# Changing an antibody Fv against a DUF2325 protein

The target was a DUF2325 domain-containing protein from Aquificaceae.

Target sequence: MKVVVLGGHDRLKVHVSNIARRYGLQIEFINKETQNNIDSALACADWVLVFTSLVGHNMVKLAKRYAGERCIFCKGHGVCALEREIKKLMDRYEEDHIDT

Starting Fv, with VH and VL each numbered sequentially: VH: QVQLVQSGAEVKKPGASVKVSCKASGYSFSLSSINWMRQAPGQGLEWMGWIFTYNDQTTYADKFQGRVTFTLDTSISTAYMELSRLRSDDTAVYYCARTRLGPSGGILVKWGQGTLVTVSS VL: DVVMTQSPLSLPVTLGQPASISCRSSQSLTASPEYTFLHWYLQKPGQSPQLLIYLASKRAWGVPDRFSGSGSGTDFTLKISRVEAEDVGVYYCMQSLVSPKTFGQGTKLEIK

Co-folded model of the target and the binder:
């Protein structure tokens, strides 16, 4: 499962890697509008976590355009907030996976 | 078994409003979206927008912005579409459909049976 | 908005013969080598649409292997290797890469 995280300080990158390993996830961290392949990363993600206090209007617009219904707008910032949202998502994803 | 059951056909006069229900069963109503489409008689399919069941977030196609409202009642796993200020060219079959989330999200994997709304004077 | 253009709009076919439906998008729907956000639906007479093909080439569960999808970028094709009576209806392509989701005009398949 691939998750894109929009917003956050560069110091979160090592923590993102640890969370990805703990939950068996592929996580891509995007905190700059100038990063290459943002459109493709958003379109191909299973989920996009948007930390609304940490992103600009243009990044929110791109997330809505390319990920739409897969965007989750999150409060807070930092490692604890990120891990809390990942855990919530994983718990609910497993719940919904049964109906295939 | 996944099912989406819509409310029955309606006949309305111009200027009125209509509210169509879409009851989901056979899956968890969380972490999905309900999309709404319509199809005028003898015409193709038109996407109206969606509502995300996780947080009630909505997106409306520009054509319907200001006239359509999507809502949820999660306690009975039901989505609603309300279209106001009806015109004769709103006569159509209205469909709800669920998406599968993830990169396969946005794929309309299960559709309701449709609800005919007829607007005539 | 991404414009989806189908050809032909009317497709009379002899039972047992192959059929092919084209769909073209106004922008590329290929986001990565793995993902092309183009899907095919069949609406049989008097029924709601049903998913046939997703992500350009993957058959939905329960769809017969006589149906196949191909293409990438802006040009896509749905093929039926041998048309059966139950295949009658209107075929739609749809893109889900960008909001709003948009459909082709439909291709009405009939047995002649």
């Amino acid at each position: 499962m691939k998750v894109v995280v929009l917003g956050g300080h560069d110091r979160l990158k090592v923590h993102v890697s640890n969370i990805a390993r703990r939950y068996g996830l592929q996580i891509e961290f995007i905190n700059k509008e100038t990063q290459n392949n943002i459109d493709s990363a958003l379109a191909c993600a299973d989920w996009v976590l948007v930390f609304t206090s940490l992103v600009g209007h243009n990044m929110v617009k791109l997330a809505k355009r390319y990920a739409g219904e897969r965007c989750i707008f999150c409060k807070g910032h930092g490692v604890c907030a990120l891990e809390r949202e990942i855990k919530k998502l994983m718990d609910r994803y497993e719940e919904d996976h049964i109906d295939t | 078994q996944v099912q989406l059951v819509q409310s029955g056909a309606e006949v309305k006069k111009p200027g009125a409003s209509v509210k169509v229900s879409c009851k989901a069963s056979g899956y968890s109503f969380s972490l999905s979206s309900i999309n709404w489409m319509r199809q005028a008689p003898g015409q193709g399919l038109e996407w109206m927008g969606w509502i995300f069941t996780y947080n009630d977030q909505t997106t409306y196609a520009d054509k319907f912005q200001g006239r359509v409202t999507f809502t949820l009642d999660t306690s009975i796993s039901t989505a609603y579409m309300e279209l106001s200020r009806l015109r004769s060219d709103d006569t159509a079959v209205y469909y709800c459909a669920r998406t599968r989330l993830g990169p396969s999200g946005g794929i309309l994997v299960k559709w309701g049976q449709g609800t005919l709304v007829t607007v005539s004077s | 908005d991404v414009v989806m253009t189908q050809s032909p709009l009317s497709l009379p076919v002899t039972l047992g013969q192959p059929a092919s439906i084209s769909c073209r998008s106004s922008q590329s729907l290929t986001a990565s080598p793995e993902y092309t956000f183009l899907h095919w639906y069949l609406q049989k007479p008097g029924q709601s649409p049903q998913l046939l093909i997703y992500l350009a080439s993957k058959r939905a569960w329960g769809v017969p292997d006589r149906f196949s999808g191909s293409g990438s970028g802006t040009d896509f094709t749905l093929k039926i290797s041998r048309v059966e009576a139950e295949d009658v209806g209107v075929y739609y392509c749809m893109q889900s890469l960008v909001s709003p989701k948009t459909f082709g005009q439909g291709t009405k398949l009939e047995i002649k």

All structures and changes in binding described here were computed by a predictive model, not measured.

## 1. VL position 37

The first design tried VL Phe37→Asn, and predicted binding dropped. In the starting Fv, which served as the template, this CDR-L1 ring rested on target Ala43. With asparagine, the Fv could not be placed reliably. A small polar amide was probably a poor substitute for a ring covering a methyl group. The template was kept.

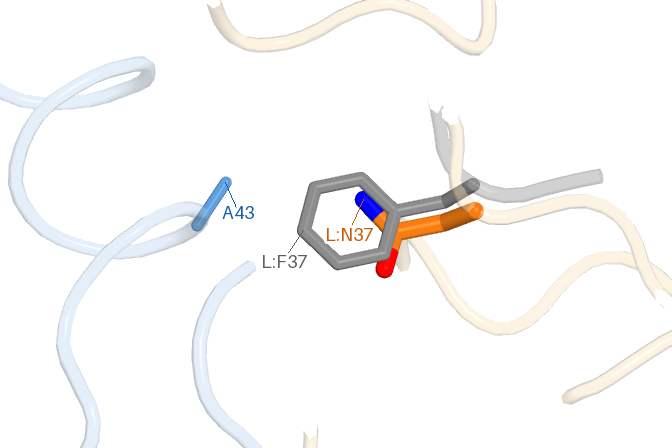
VL Phe37→Asn is shown with the old side chain in gray, the new one in orange and target Ala43 in blue. These views use one predicted model apiece and draw its polar contacts as dashes; only those that persist from model to model count as bonds in the text.

## 2. VL position 98

VL Val98→Thr left predicted binding about the same. Like valine, threonine lay against target Arg65 and Tyr66 from CDR-L3, while VH Leu101 gained contact with target Tyr93. The two side chains share a branched shape, which may have mattered more than the added hydroxyl. The change was not adopted.

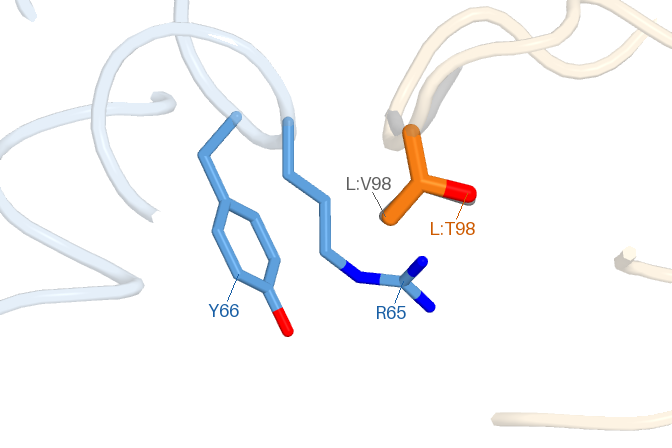
VL Val98→Thr is shown beside target Arg65 and Tyr66.

## 3. CDR-H1, H3 and L1

VH Ser28→Lys + VH Leu31→Tyr + VH Arg98→Lys + VL Tyr35→His appeared to impair modelled binding, so the template stayed. VH Ser28 had hydrogen-bonded to target Asp96, VH Leu31 had nestled among target Trp47, Leu89, Arg92 and Tyr93, and VL Tyr35 had covered target Cys44. VH Arg98 had no consistent contact. The new pose was uncertain, and although crowding at VH position 31 was plausible, no single change could be blamed.

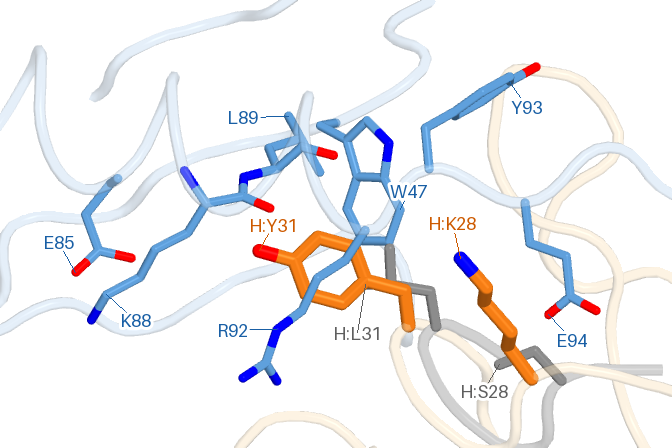
VH Leu31→Tyr + VH Ser28→Lys are shown near target Trp47, Leu89, Arg92 and Tyr93.

## 4. CDR-H1 and L3

Once VH Tyr27→Asn + VH Leu31→Phe + VH Ser33→His + VL Val98→Tyr were in the sequence, predicted affinity was far lower. In the template, VH Tyr27 and Ser33 only grazed target Asp99 and Glu69, respectively, whereas VH Leu31 and VL Val98 sat closely against the target. The added rings may not have fitted, but no dependable pose emerged to show this. The changes were discarded.

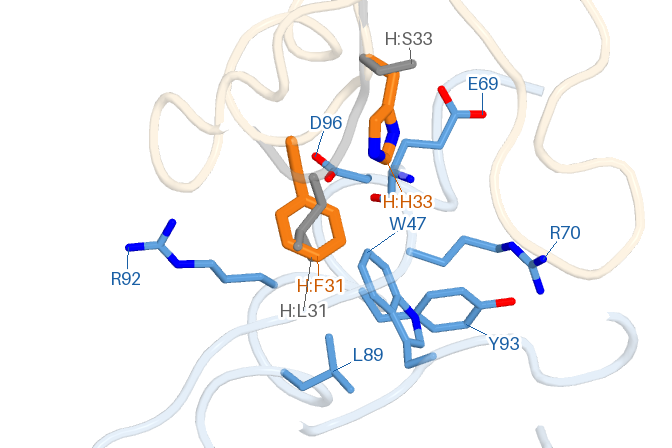
VH Leu31→Phe + VH Ser33→His are laid onto the template's pose near target Trp47, Glu69, Arg92 and Tyr93.

## 5. CDR-H1, H3, L1 and L3

The VH Ser30→Thr + VH Gly105→Ser + VL Thr30→Ser + VL Val98→Leu design was predicted to lose much affinity and was set aside. VH Ser30 had hydrogen-bonded to target Asp96, VH Gly105 had brushed target Glu69 and Arg70, and VL Val98 had met target Arg65 and Tyr66. VL Thr30 had no regular partner. Each change was chemically modest, and with the new pose unresolved, the contacts did not explain so large a loss.

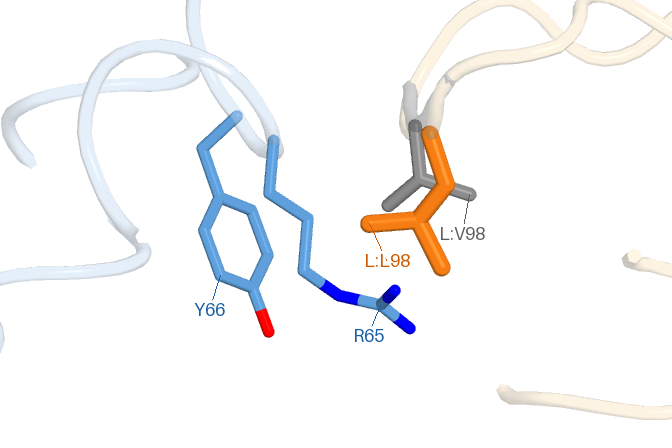
VL Val98→Leu is shown with target Arg65 and Tyr66.

## 6. CDR-H3 and L1

Binding was modelled for VH Leu101→Phe + VL Ser32→Tyr, which hurt it badly. VH Leu101 had leaned on target Trp47, and VL Ser32 had skimmed target Ser40 and Cys44. Either new aromatic ring could have crowded the interface, although the complex was too uncertain to tell. Neither change was kept.

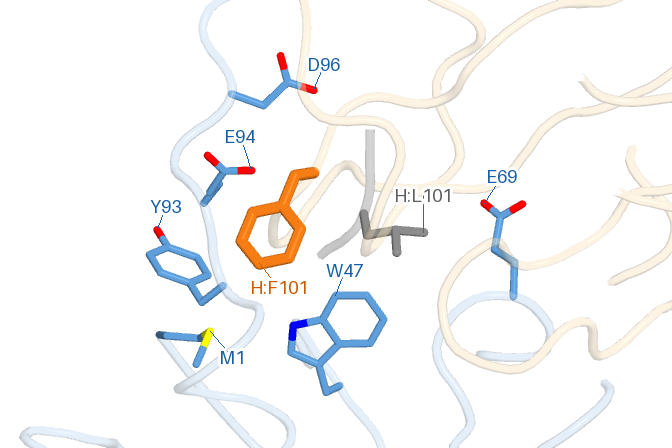
VH Leu101→Phe is shown near target Trp47, Tyr93 and Asp96.

## 7. CDR-H1 and L3

This design tried VH Tyr27→Lys + VH Ser30→Lys + VL Leu97→Arg + VL Val98→Asp, and predicted binding fell sharply. The VH positions had faced target Asp99 and Asp96, and the VL pair had adjoined target Arg65 and Tyr66. Despite several possible charge pairings, no reliable pose formed. Burying charges costs hydration energy, and VL Arg97 might also have repelled target Arg65. The template remained.

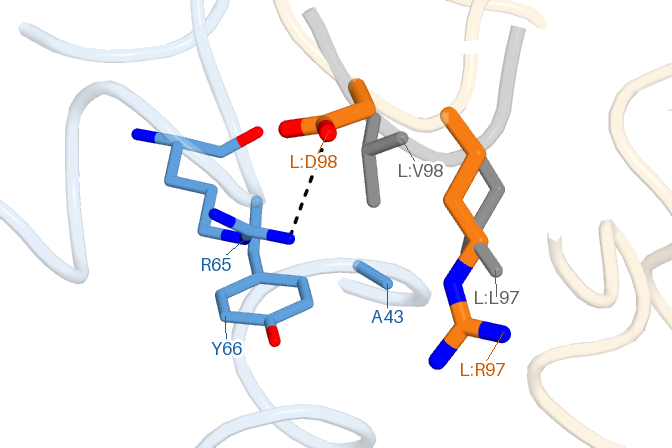
VL Leu97→Arg + VL Val98→Asp are shown with target Ala43, Arg65 and Tyr66.

## 8. VH position 30

VH Ser30→Thr strengthened predicted binding and gave a new template. In CDR-H1, serine's hydrogen bond to target Asp96 gave way to a glancing contact with target Arg92, which did not explain the gain. Threonine's branching may have steadied the loop. This change had also been in design 5, so that loss evidently involved its companions.

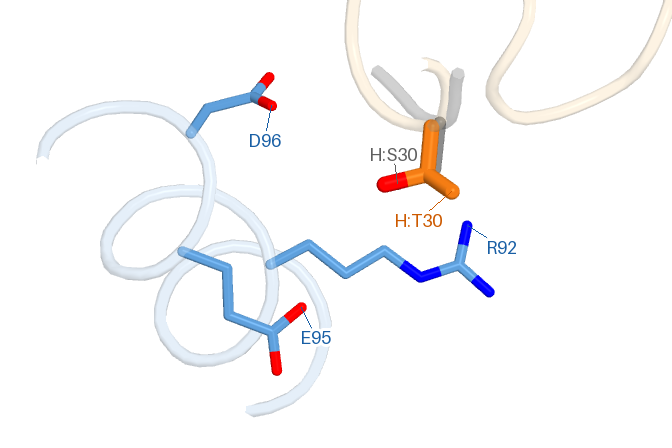
VH Ser30→Thr is shown near target Arg92, Glu95 and Asp96.

## 9. VL position 99

VL Ser99→Ala appeared to improve modelled binding and was carried forward. Before and after, this CDR-L3 residue formed a backbone-to-backbone hydrogen bond with target Arg65. That bond needed no side-chain hydroxyl, so alanine may have preserved it while removing a polar group that had no partner on the target.

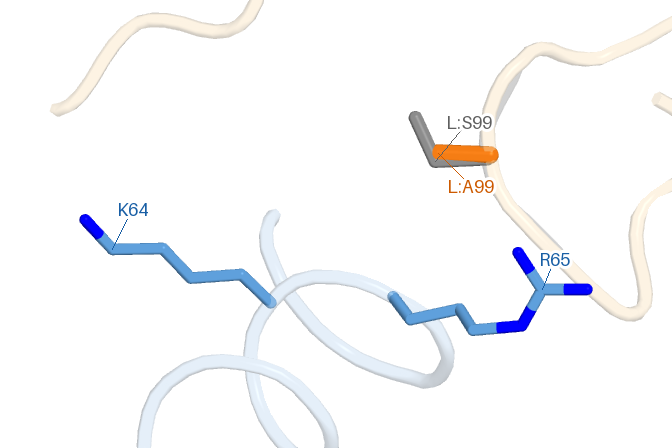
VL Ser99→Ala is shown beside target Lys64 and Arg65.

## 10. CDR-H2 and H3

With VH Gln57→Glu + VH Leu101→Ser in the sequence, predicted affinity was higher, and both entered the template. VH position 57 stayed against target Phe73. VH Leu101 had by now pressed on target Trp47, Tyr93 and Asp96, whereas serine only brushed target Asp96 and Asp99.

Nearby, VH Leu31 gained contact with target Leu89, and VH Ser104 formed a backbone hydrogen bond to target Asp46 as VH Pro103 lost contact with that residue. A smaller side chain may have let CDR-H3 resettle, but the added negative charge could also have contributed.

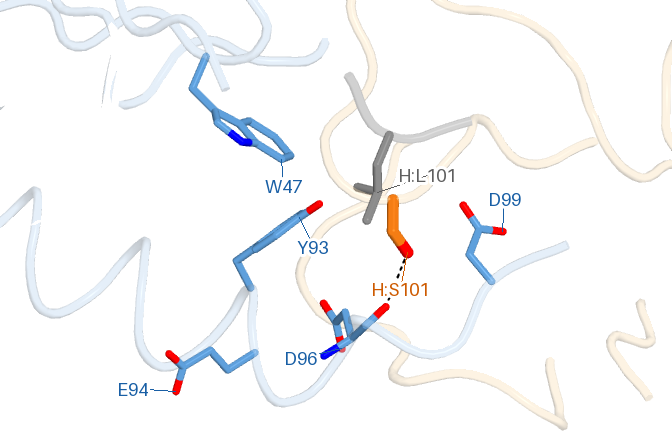
VH Leu101→Ser is shown with target Trp47, Tyr93, Asp96 and Asp99.

## 11. VH position 52

The VH Phe52→Ala design was expected to lose affinity and was dropped. This CDR-H2 ring had spanned target Glu69, Arg70 and Cys71, while alanine made no lasting contact. VH Leu31 also lost target Leu89, and VH Asn55 lost its hydrogen bond to the backbone of target Cys71. The ring seemed both to cover the target's surface and to keep neighbouring contacts aligned.

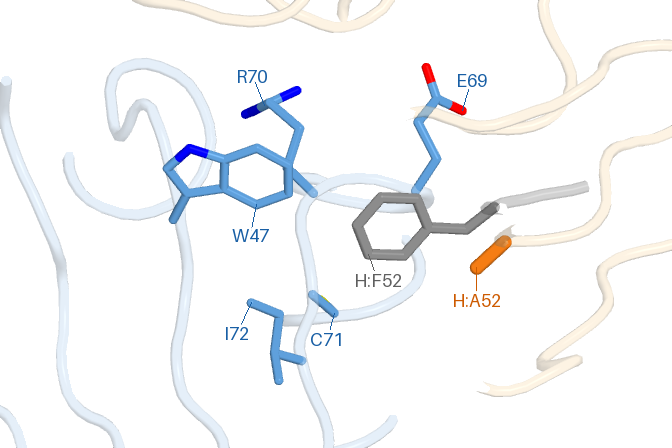
VH Phe52→Ala is shown near target Trp47, Glu69, Arg70 and Cys71.

## 12. VH position 50

Binding was computed for VH Trp50→Asn, which hurt it greatly. The CDR-H2 tryptophan had lain over target Gly68 and Glu69. Asparagine hydrogen-bonded to that glutamate, and VH Pro103 regained target Asp46, but VH Leu31, Phe52 and Asn55 lost their contacts with target Leu89, Arg70 and Cys71, respectively. A hydrogen bond apparently could not replace a broad ring against the backbone that glycine leaves exposed. The template kept tryptophan.

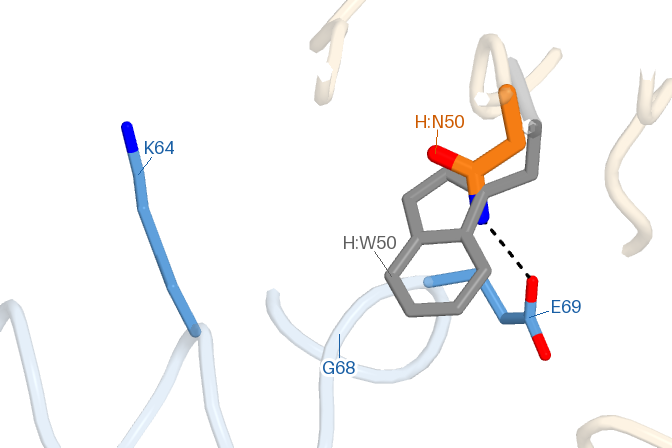
VH Trp50→Asn is shown with target Lys64, Gly68 and Glu69.

## 13. CDR-H2, H3 and L1

This design tried VH Phe52→Ala + VH Ser101→Ala + VH Gly105→Ser + VL Ser32→Gly, and predicted binding dropped steeply. VH Ala52 retained only a faint contact with target Glu69, and VH Ala101 and VL Gly32 remained marginal. VH Ser105 settled against target Arg70 with a new hydrogen bond, but VH Ser104 lost its backbone bond to target Asp46. Removing the ring had already hurt in design 11, and the other changes probably deepened the loss. None was retained.

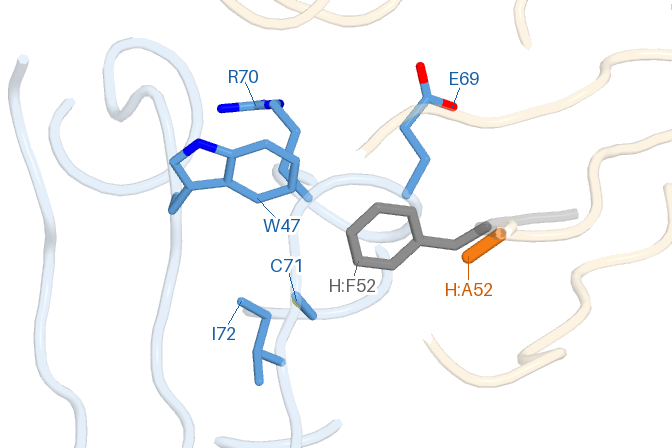
VH Phe52→Ala is shown beside target Glu69, Arg70, Cys71 and Ile72.

## 14. VH position 50

VH Trp50→Thr greatly weakened predicted binding and was rejected. Without the indole over target Gly68 and Glu69, the model found no trustworthy arrangement. Together with design 12, this suggested that the site needed tryptophan's large, flat surface, which neither small polar residue supplied.

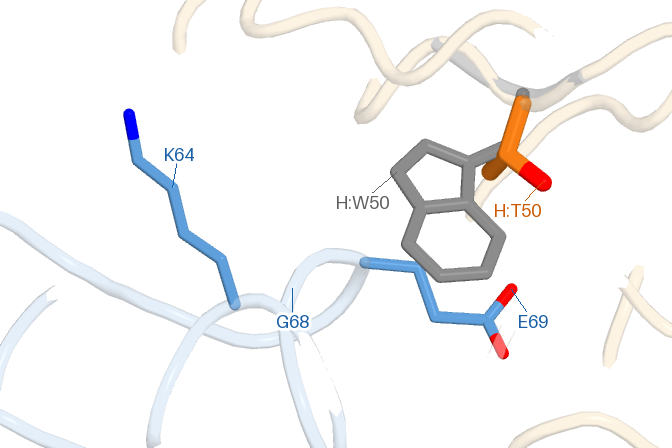
VH Trp50→Thr is laid onto the template's pose beside target Lys64, Gly68 and Glu69.

## 15. CDR-L3

VL Val98→Trp + VL Lys101→Asn appeared to impair modelled binding severely. Valine had fitted against target Arg65 and Tyr66, and lysine had formed a salt bridge with target Glu69. The new pose was unreliable. Excess bulk, loss of the charge pair, or both could have been responsible, and the template was left alone.

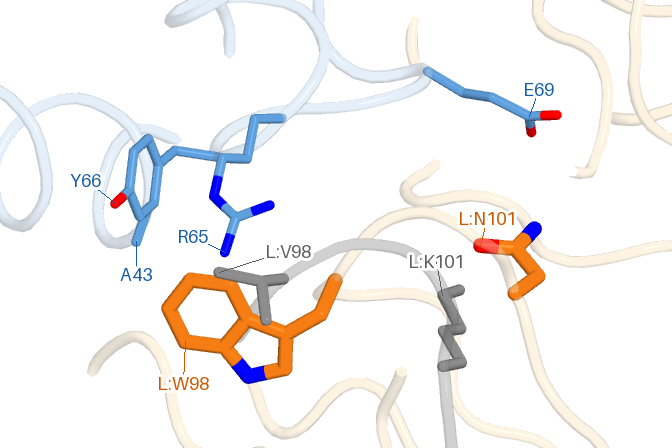
VL Val98→Trp + VL Lys101→Asn are shown with target Arg65, Tyr66 and Glu69.

## 16. VH position 54

Once VH Tyr54→Trp was in place, predicted affinity was lower. Tryptophan preserved this CDR-H2 position's contacts with target Ile72 and Arg92 and also reached target Leu89, but VH Leu31 lost its hold on that same leucine. The larger ring may simply have displaced a better-fitting neighbour. Tyrosine stayed in the template.

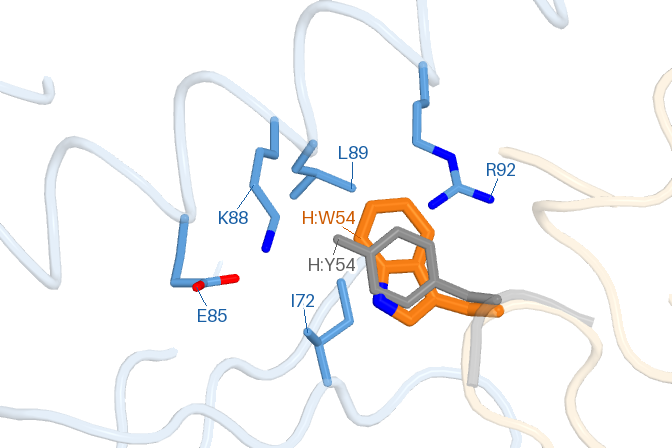
VH Tyr54→Trp is shown near target Ile72, Leu89 and Arg92.

## 17. CDR-H2, H3 and L1

The VH Tyr54→Ala + VH Asn55→Ile + VH Ser101→Arg + VL Phe37→Val design was predicted to lose a great deal of affinity and was not kept. It removed the VH ring on target Ile72 and Arg92, the amide bonded to the backbone of target Cys71, and the VL ring on target Ala43 and Cys44. Any attraction of VH Arg101 to target Asp96 or Asp99 seemingly failed to compensate. The pose was doubtful, and the effects could not be separated.

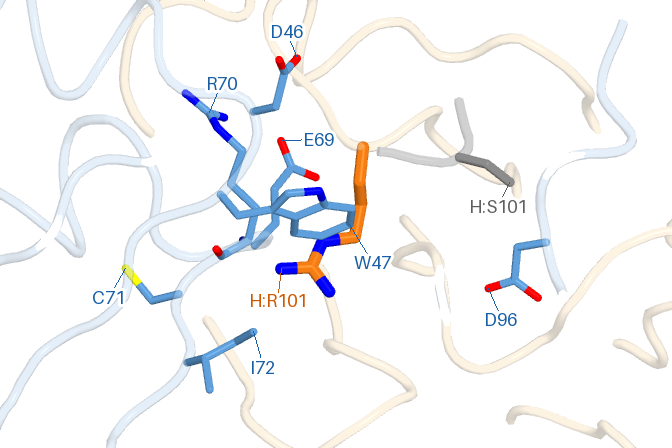
VH Ser101→Arg is laid onto the template's pose near target Asp46, Trp47, Glu69 and Asp96.

## 18. CDR-H1, H3 and L3

Binding was modelled for VH Gly26→Arg + VH Leu108→Lys + VH Val109→Thr + VL Val98→Leu, which helped it, and all were adopted. Unlike glycine, VH Arg26 just reached target Asp99, perhaps adding weak charge attraction. VL Leu98 maintained valine's contacts with target Arg65 and Tyr66.

VH positions 108 and 109 had no stable target contact before or after, yet may have reshaped CDR-H3: VH Pro103 now met target Cys44 and Asp46, and VH Ser104 added a hydrogen bond to that aspartate. VL Phe37 lost target Cys44. No change could be credited alone, and VL Leu98 had also been part of the much weaker prediction in design 5.

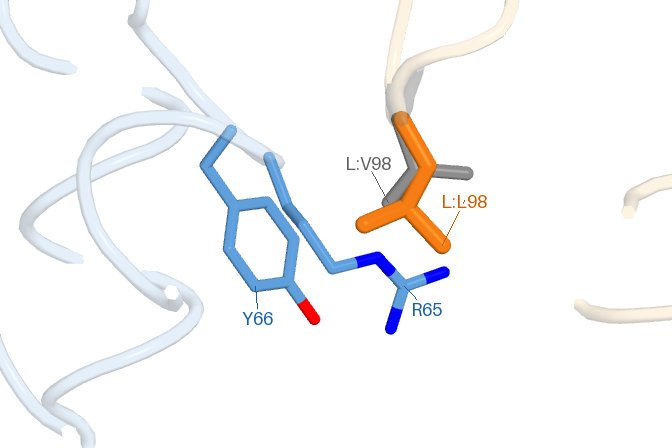
VL Val98→Leu is shown beside target Arg65 and Tyr66.

## The resulting Fv

Design 18 was the best overall, with far stronger predicted binding than the start and a confidently modelled interface. It carried VH Gly26→Arg + Ser30→Thr + Gln57→Glu + Leu101→Ser + Leu108→Lys + Val109→Thr, together with VL Val98→Leu + Ser99→Ala.

Final sequence: VH: QVQLVQSGAEVKKPGASVKVSCKASRYSFTLSSINWMRQAPGQGLEWMGWIFTYNDETTYADKFQGRVTFTLDTSISTAYMELSRLRSDDTAVYYCARTRSGPSGGIKTKWGQGTLVTVSS VL: DVVMTQSPLSLPVTLGQPASISCRSSQSLTASPEYTFLHWYLQKPGQSPQLLIYLASKRAWGVPDRFSGSGSGTDFTLKISRVEAEDVGVYYCMQSLLAPKTFGQGTKLEIK

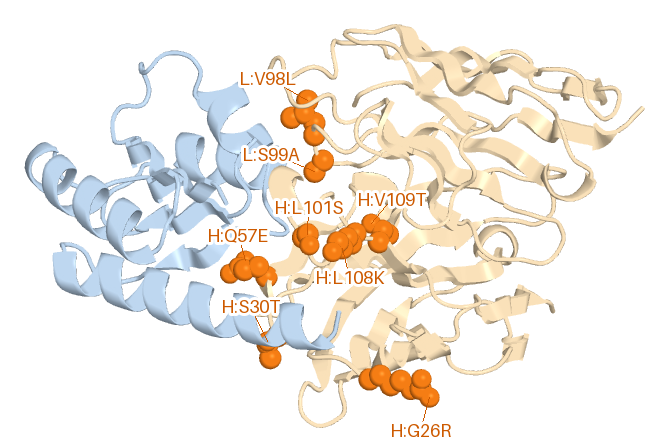
The final complex is shown with the target in pale blue, the Fv in pale orange and side chains that differ from the start as orange spheres.

## What the predictions favored

The clearest preferences lay in CDR-H2, along target Gly68 to Ile72. The predictions favored a broad ring at VH Trp50, another at VH Phe52, and VH Tyr54 over the larger tryptophan. They also favored the nonpolar VL Phe37 on target Ala43.

In the final model, target Glu69 was held by a salt bridge from VL Lys101 and hydrogen bonds from VH Ser33 and Asn35. VH Leu31 filled the patch around target Trp47 and Leu89, VH Asn55 bonded to the backbone of target Cys71, and VH Pro103 and Ser104 engaged target Asp46. These looked worth preserving, although none was changed alone.

Elsewhere, the predictions favored threonine at VH 30, alanine at VL 99, and serine at VH 101 together with glutamate at VH 57. Medium-sized branched residues were accommodated at VL 98, against target Arg65 and Tyr66. The predictions argued against trading interface rings for small side chains, even for a new hydrogen bond. More tentatively, since these changes came in groups, they disfavored aromatic bulk at VH 31, VH 101 or VL 98, and serine in place of VH Gly105.